Nanobody mutations against a Bacteroidales ribonuclease P protein

Target, the ribonuclease P protein component of a Bacteroidales bacterium: MDFGFPKHEKVCFKKDIDALLESGDVVFRYPLRVLYRNNTGSECHRALFTVPKKSFKRAVVRNLLKRRMREAYRHLKHLLGGEPFCDLMFIYVAKEIKDYGSIFSKMGEILVKIAGSGTKGNDLPAADAAEVL

Starting nanobody, numbered sequentially along the chain: EVQLVESGGGQVETGGSLRLSCQASGSTSSIYAMAWFRQRPGKEREFVATIDLRTGEATYGSSVKGRFTISRDNAKSTVYLQMNSLKPEDTAVYYCYAKARSSSSWGQGTQVTVSS

Predicted complex (target, then binder):
């Protein structure tokens, strides 16, 4: 029954993915769509990276795009800060291969947007905020 | 909570340099990261640079890599953006961003204008 498909890989991973798909909030900055939700009790942000087989038939291309997203996330994830910790699912939605620089820039925009949701603080400035100085 | 004040913007000719400053005040000891974003007229906000305050590691958007340098002075709770070899495409309002433990904050922005 469990040969070649361990129980812990299915139960933990599938459950978390299902929760993201069912109830996750969405941030979209082409070429990335990101589902995220707070993970109560977690001690860190968790991420997974997906490239639809429907969009790219060759595994080498899908793995390239996943690596680009993972590397960008690794360098930018500190923008999420600490609590609240999130689960994040990054979905590559373009049908063309975007370069690392464009993926990196959009990742930065997404992570700041996610970090700002549900936290206290100011938003982008208005004229009144500038006068407080 | 954290408040941010940008300064150092202005007008400069193509090829010139400017140094932006962003001074943080308030609960600054809880800041995890600081970053610069910019918004060109009619465009979406664009990532420029960030520094991880836990590791000191800096990363840059591809359009500015090699020309811009982010740095910090922890004693003054300030980050800087040294902008060299400026191009007309760098014309934008530059915003400082900080992510603290339970809040995120933006500065009011400082205008940079690069003339031909």
């Amino acid at each position: 029954m469990d040969f070649g498909f361990p129980k812990h890989e299915k139960v933990c991973f599938k459950k978390d993915i299902d929760a993201l798909l069912e109830s996750g909030d969405v941030v979209f900055r082409y070429p990335l769509r990101v589902l995220y939700r707070n993970n109560t009790g977690s001690e860190c942000h968790r991420a997974l990276f997906t490239v639809p087989k429907k969009s790219f038939k060759r595994a080498v291309v899908r793995n390239l795009l996943k690596r680009r997203m993972r590397e960008a996330y690794r360098h930018l994830k500190h923008l999420l800060g600490g609590e609240p910790f999130c689960d994040l699912m990054f979905i590559y939605v373009a049908k063309e291969i975007k370069d690392y620089g464009s993926i990196f820039s959009k990742m930065g925009e997404i992570l700041v947007k996610i970090a700002g949701s549900g936290t206290k603080g100011n938003d982008l400035p208005a004229a009144d905020a500038a006068e407080v100085l | 909570e954290v408040q941010l004040v940008e300064s150092g913007g202005g007008q400069v000719e193509t090829g010139g340099s400017l140094r932006l400053s962003c001074q943080a005040s308030g609960s600054t000891s809880s800041i995890y990261a600081m970053a610069w974003f910019r918004q060109r007229p009619g465009k979406e906000r664009e990532f420029v640079a960030t520094i991880d305050l836990r590791t000191g590691e800096a990363t840059y958007g591809s359009s500015v890599k090699g020309r811009f340098t982010i740095s910090r002075d922890n004693a003054k709770s300030t980050v800087y953006l040294q902008m060299n070899s400026l191009k007309p495409e760098d014309t934008a309002v530059y915003y400082c961003y900080a992510k603290a433990r339970s809040s995120s904050s933006w500065g009011q922005g400082t205008q940079v204008t690069v003339s031909s």

All structures and outcomes here express a prediction model's view of the interface, and none is a laboratory measurement.

1. T59G+S104T is predicted to boost binding. In the binder's CDR2, Thr59 lies against target His75 and Phe104, whereas glycine only grazes Phe104. CDR3 position 104 trades a backbone hydrogen bond with target Lys120 for packing against Ala115, plausibly through threonine's added methyl. Framework Ser62 reaches target Gly101, and a potentially repulsive pairing of binder Glu44 with target Glu109 disappears. Both mutations enter the baseline, the best design so far.

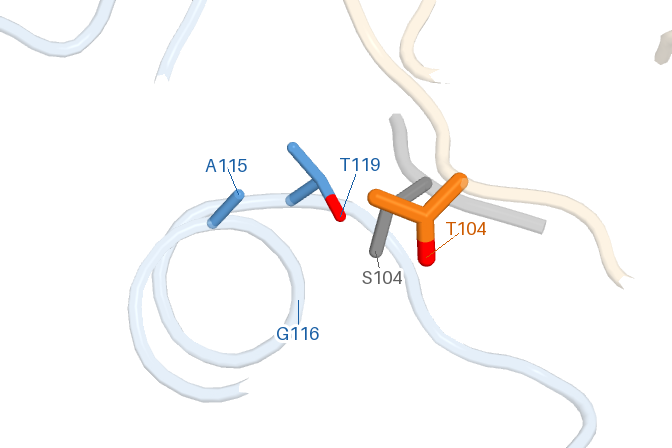
S104T near target Ala115, Gly116 and Thr119, with the old side chain gray, the new one orange and target residues blue. Dashes in these pictures mark polar contacts in a single prediction; a bond that most other predictions lack is treated as absent in the text.

2. With D52N+T104V, the modelled interface improves. CDR2 Asn52 keeps aspartate's contact with target His78 without the charge. Valine replaces threonine's hydroxyl with a methyl and covers target Gly116 as well as Ala115, which probably suits this nonpolar stretch of helix. The pair is carried forward, its separate effects unresolved.

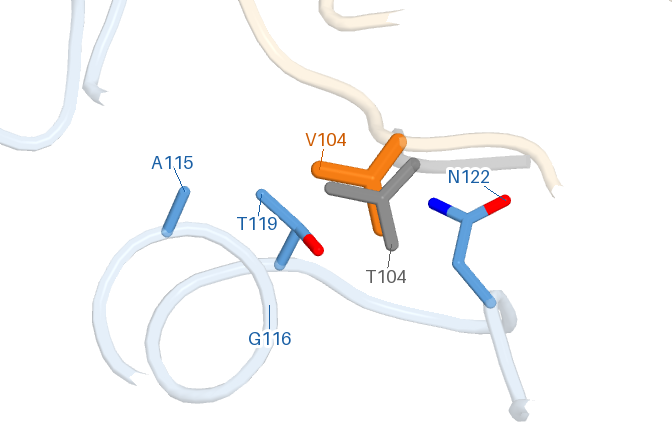
T104V beside target Ala115, Gly116, Thr119 and Asn122.

3. G59T+A100L+V104T ranks far worse. Thr59 regains target His75 and Phe104, but Thr104 loses Gly116, and CDR3 position 100 makes no consistent contact with either side chain. Framework Phe47 and Ser62 lose backbone hydrogen bonds to target Glu109 and Ser105, and binder Glu44 again approaches Glu109, suggesting a less favorable seating. The baseline stands.

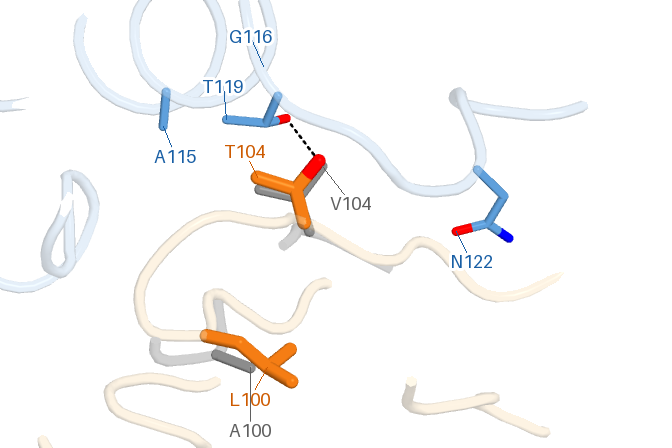
V104T and A100L, with target Ala115, Gly116, Thr119 and Asn122.

4. The predicted effect of K99F+R101N is strongly negative, and the model cannot place the binder reliably. In the baseline's CDR3, Lys99 rests against target Leu80, Gly81 and Ala115, while Arg101 skims Gly82 and Glu83. A rigid ring may fit poorly where the flexible lysine lies, and two positive charges are lost. Neither mutation is kept.

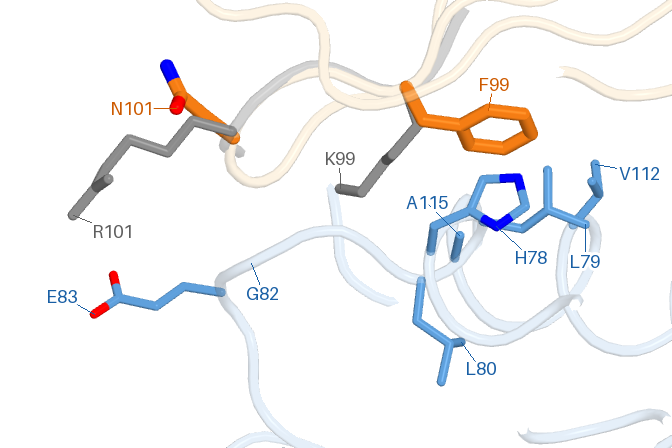
K99F and R101N laid onto the baseline pose, near target Leu79, Leu80, Glu83 and Ala115.

5. Y32G+A35M is expected to hurt greatly and is discarded, with no dependable binding mode emerging. In CDR1, glycine removes the side chain that covers target loop residues Gly81 and Gly82. Ala35 just reaches target Leu79, so methionine may crowd that spot.

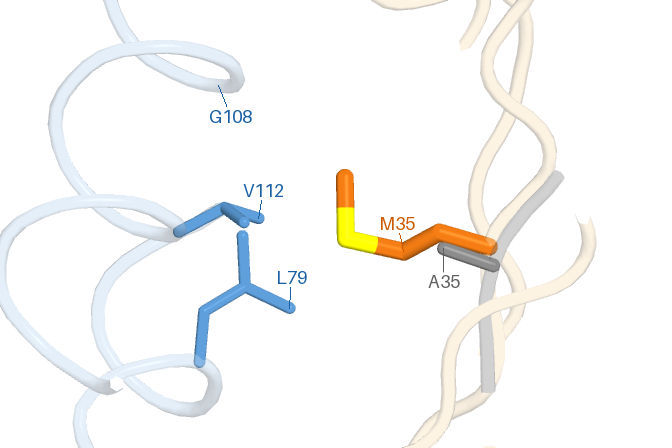
A35M with target Leu79, Gly108 and Val112.

6. Under M34Y+G59T+V104T, the modelled interface deteriorates sharply. CDR1 position 34 has no regular target contact before or after. Thr59 meets target Phe104, while binder Thr104 gains a hydrogen bond to Thr119 but gives up Gly116. As in design 3, which shares both reversions, Phe47 loses its bond to target Glu109. The baseline retains Met34, Gly59 and Val104.

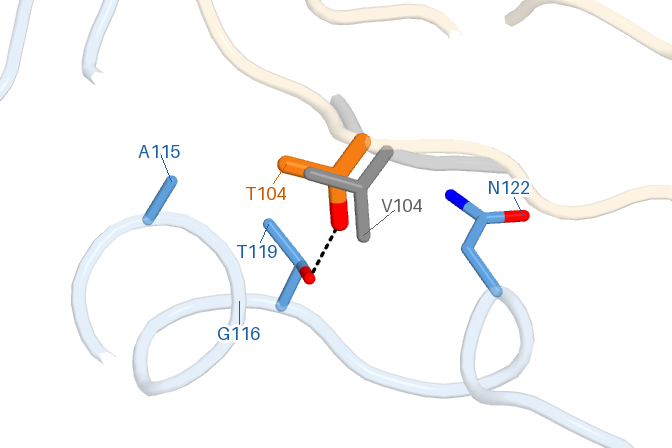
V104T against target Ala115, Gly116, Thr119 and Asn122.

7. Y32R+Y97M+S103G ranks better and becomes the baseline. Arg32 keeps tyrosine's contact with target Gly81 but not Gly82. In CDR3, Met97 takes over the packing against target Val112, and position 103 still only brushes Thr119. Flexible methionine may mold well to the nonpolar valine, but the contacts explain little of the gain and single out no mutation.

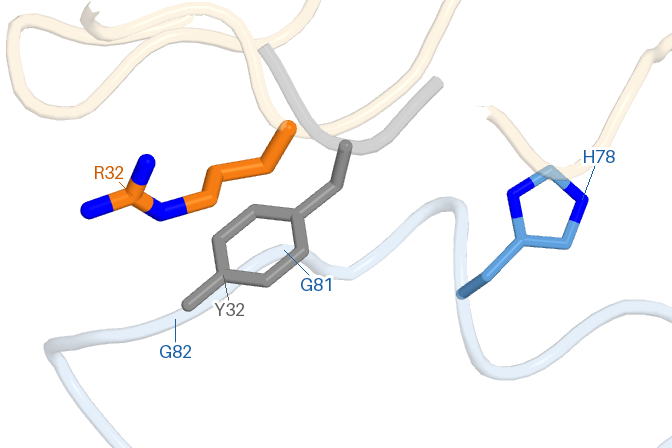
Y32R beside target His78, Gly81 and Gly82.

8. R54E+S105V leaves predicted binding about level. The charge reversal in CDR2 falls at a position with no lasting target contact. In CDR3, Val105 reaches target Asn122, which serine does not, and binder Val104 and Trp106 form backbone hydrogen bonds with the same residue. These additions near the target's C-terminus bring no evident net benefit, so the baseline stays.

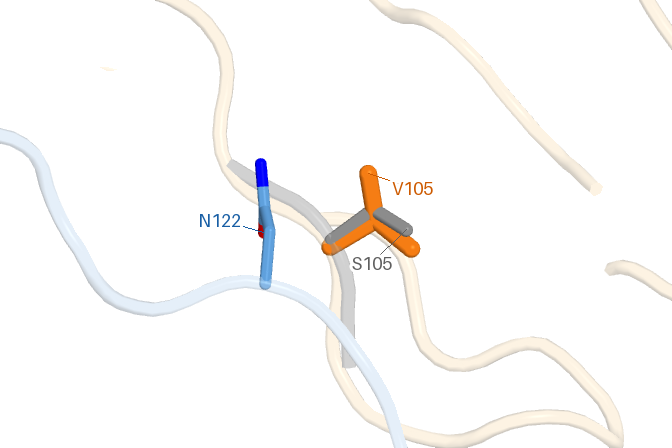
S105V near target Asn122, with the old binder laid onto the new pose.

9. A33M+E57D is predicted to diminish binding severely, leaving the binder's placement uncertain. CDR1 Ala33 sits against target His78 and Leu79, where methionine may lack room. CDR2 Glu57 hydrogen-bonds to target His75, which the shorter aspartate might not reach. The pair is dropped.

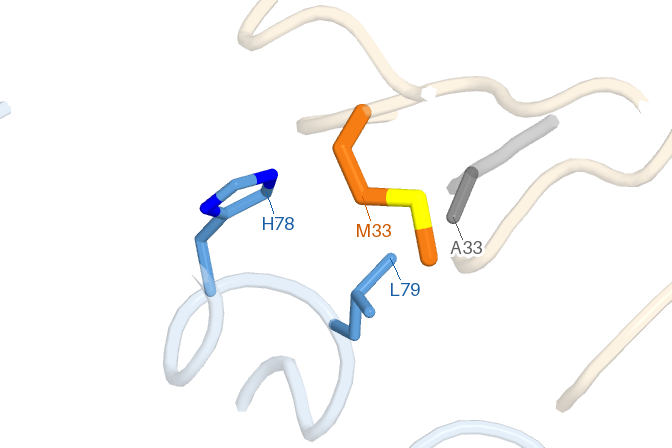
A33M next to target His78 and Leu79.

10. T50L+S102I ranks much worse and yields no trustworthy complex. CDR2 Thr50 both touches and hydrogen-bonds to target His78, and leucine has no side-chain hydroxyl to offer. CDR3 Ser102 is only marginally in contact with target Thr119, so position 50 is the likelier cause. The baseline is unchanged.

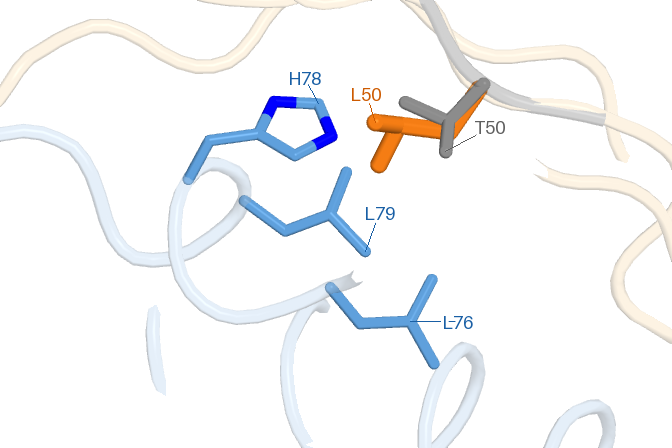
T50L laid onto the baseline pose, with target Leu76, His78 and Leu79.

11. For R32Y+V104T, the predicted effect is heavily negative, and the binder finds no well-defined position. The mutations remove the arginine at target Gly81 and the valine over Ala115 and Gly116. Both restored residues are accommodated in design 1, so their effect presumably depends on context, perhaps on the later mutations at 52, 97 or 103. Neither is adopted.

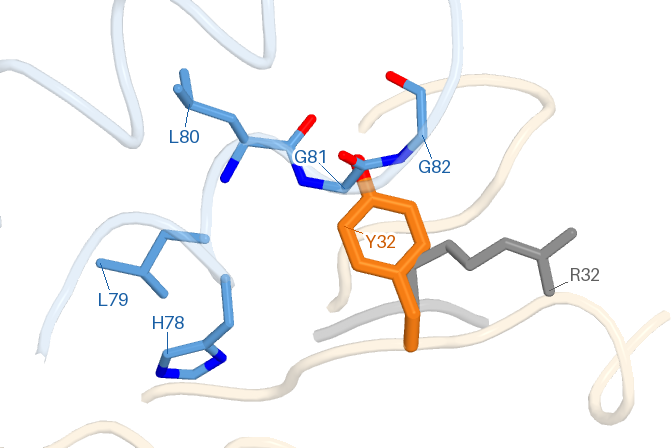
R32Y laid onto the baseline pose, along target His78 to Gly82.

12. M34Y+R54E+S105V is expected to make little difference and does not replace the baseline. Binder positions 34 and 54 remain unengaged, while Val105 lightly touches target Asn122 and Trp106 picks up Leu124. Only M34Y separates this from design 8, so it appears neutral, which points to the two reversions as the cost in design 6.

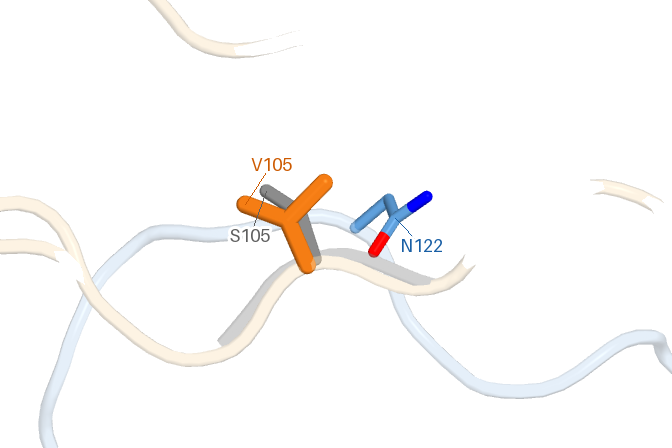
S105V and target Asn122, with the old binder laid onto the new pose.

13. The modelled interface deteriorates markedly with N52T+S105N, and the baseline holds. Thr52 still meets target His78, and Asn105, like serine, forms no persistent contact. However, binder Arg32, Ala33 and Thr50 lose their packing against target Gly81, Leu79 and His78, respectively. Threonine's branch close to the backbone may disturb this cluster, although the mutation is not tested alone.

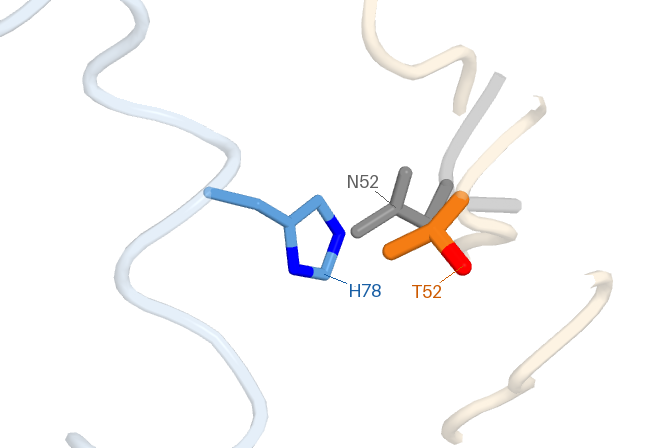
N52T beside target His78.

14. R32W+T50R+S102T is expected to hurt substantially and is set aside, as the model settles on no credible arrangement. Bulky tryptophan replaces the arginine at target Gly81, and a long, charged arginine replaces the threonine bonded to His78. Position 102, at the edge of target Thr119, changes only modestly. With design 10, this suggests that position 50 has little room for larger side chains.

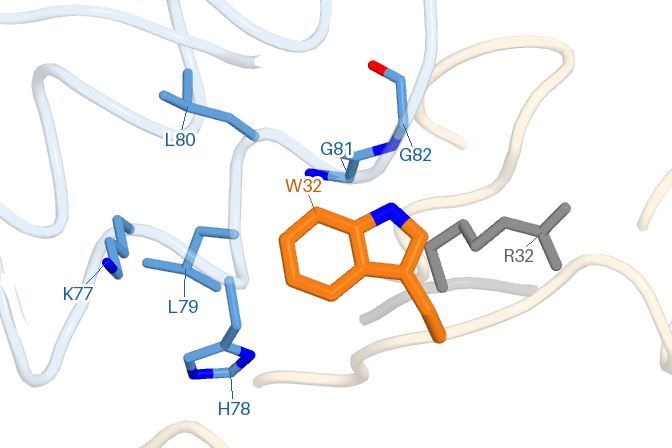
R32W laid onto the baseline pose, along target Lys77 to Gly82.

15. R101K+S102H ranks about the same, leaving the baseline in place. Lys101 preserves arginine's positive charge and glancing contact with target Glu83. His102 turns a faint contact with target Thr119 into a backbone hydrogen bond, and framework Tyr95 reaches Pro125. As in design 8, extra contacts along this edge appear to add little.

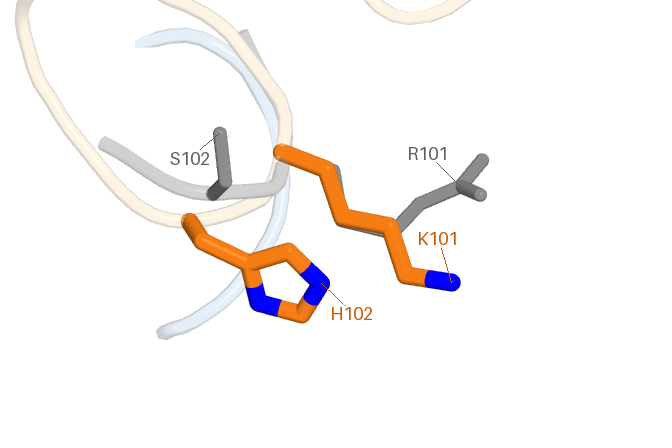
S102H and R101K, with the old binder laid onto the new pose and no target residue near enough to draw.

16. R32Y+R101Y is predicted to diminish binding greatly, gives no reliable docking and is not retained. Aromatic rings replace the binder's arginines beside target Gly81 and Glu83. Losing positive charge near this acidic loop residue may matter, consistent with lysine being tolerated at 101 and the asparagine-bearing design 4 faring poorly.

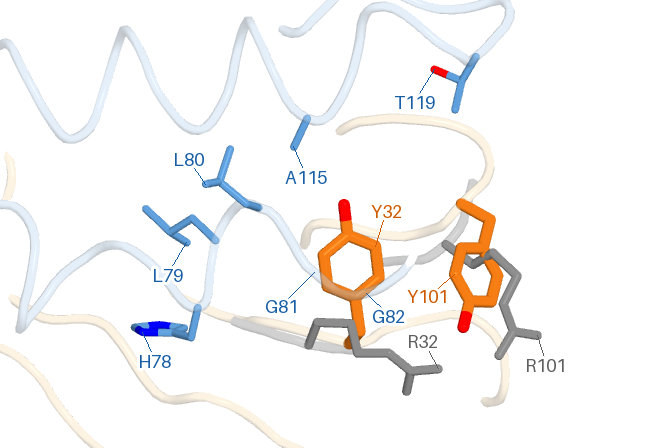
R32Y and R101Y, with target His78 to Gly82, Ala115 and Thr119.

Design 7 is the best overall, with a confidently modelled interface that ranks far better than the start. It carries Y32R+D52N+T59G+Y97M+S103G+S104V.

Final sequence: EVQLVESGGGQVETGGSLRLSCQASGSTSSIRAMAWFRQRPGKEREFVATINLRTGEAGYGSSVKGRFTISRDNAKSTVYLQMNSLKPEDTAVYYCMAKARSGVSWGQGTQVTVSS

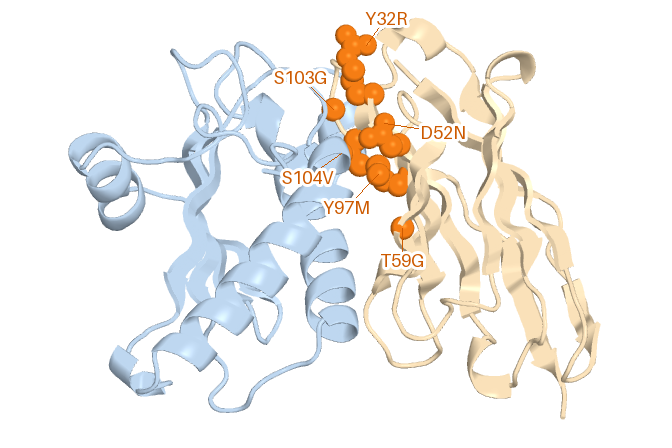
The final complex, with the target pale blue, the binder pale orange and side chains differing from the start as orange spheres.

The predictions favor a binder that engages two helical stretches of the target and the Gly81 loop, though every preference is inferred from combined mutations. Around target His75, His78 and Leu79, they favor small Ala33 and Ala35, hydrogen-bonding Thr50 and Glu57, and neutral Asn52, with glycine at nearby 59. Along the helix from target Gly101 to Gly116, they favor nonpolar side chains: Phe47 at Phe104 and Gly108, Phe37, Met97 and Trp106 at Val112, and Val104 at Ala115 and Gly116. Backbone hydrogen bonds involving binder Phe47 and Ser62 support this face. Beside the loop, long, positively charged side chains are preferred at binder positions 32, 99 and 101.

The predictions argue against enlarging binder positions 33, 35 and 50, placing aromatics at 32, 99 or 101 in the final design, and introducing threonine at 52, 59 or 104. Mutations at 34 and 54, and added contacts from target Thr119 onward, offer little expected gain.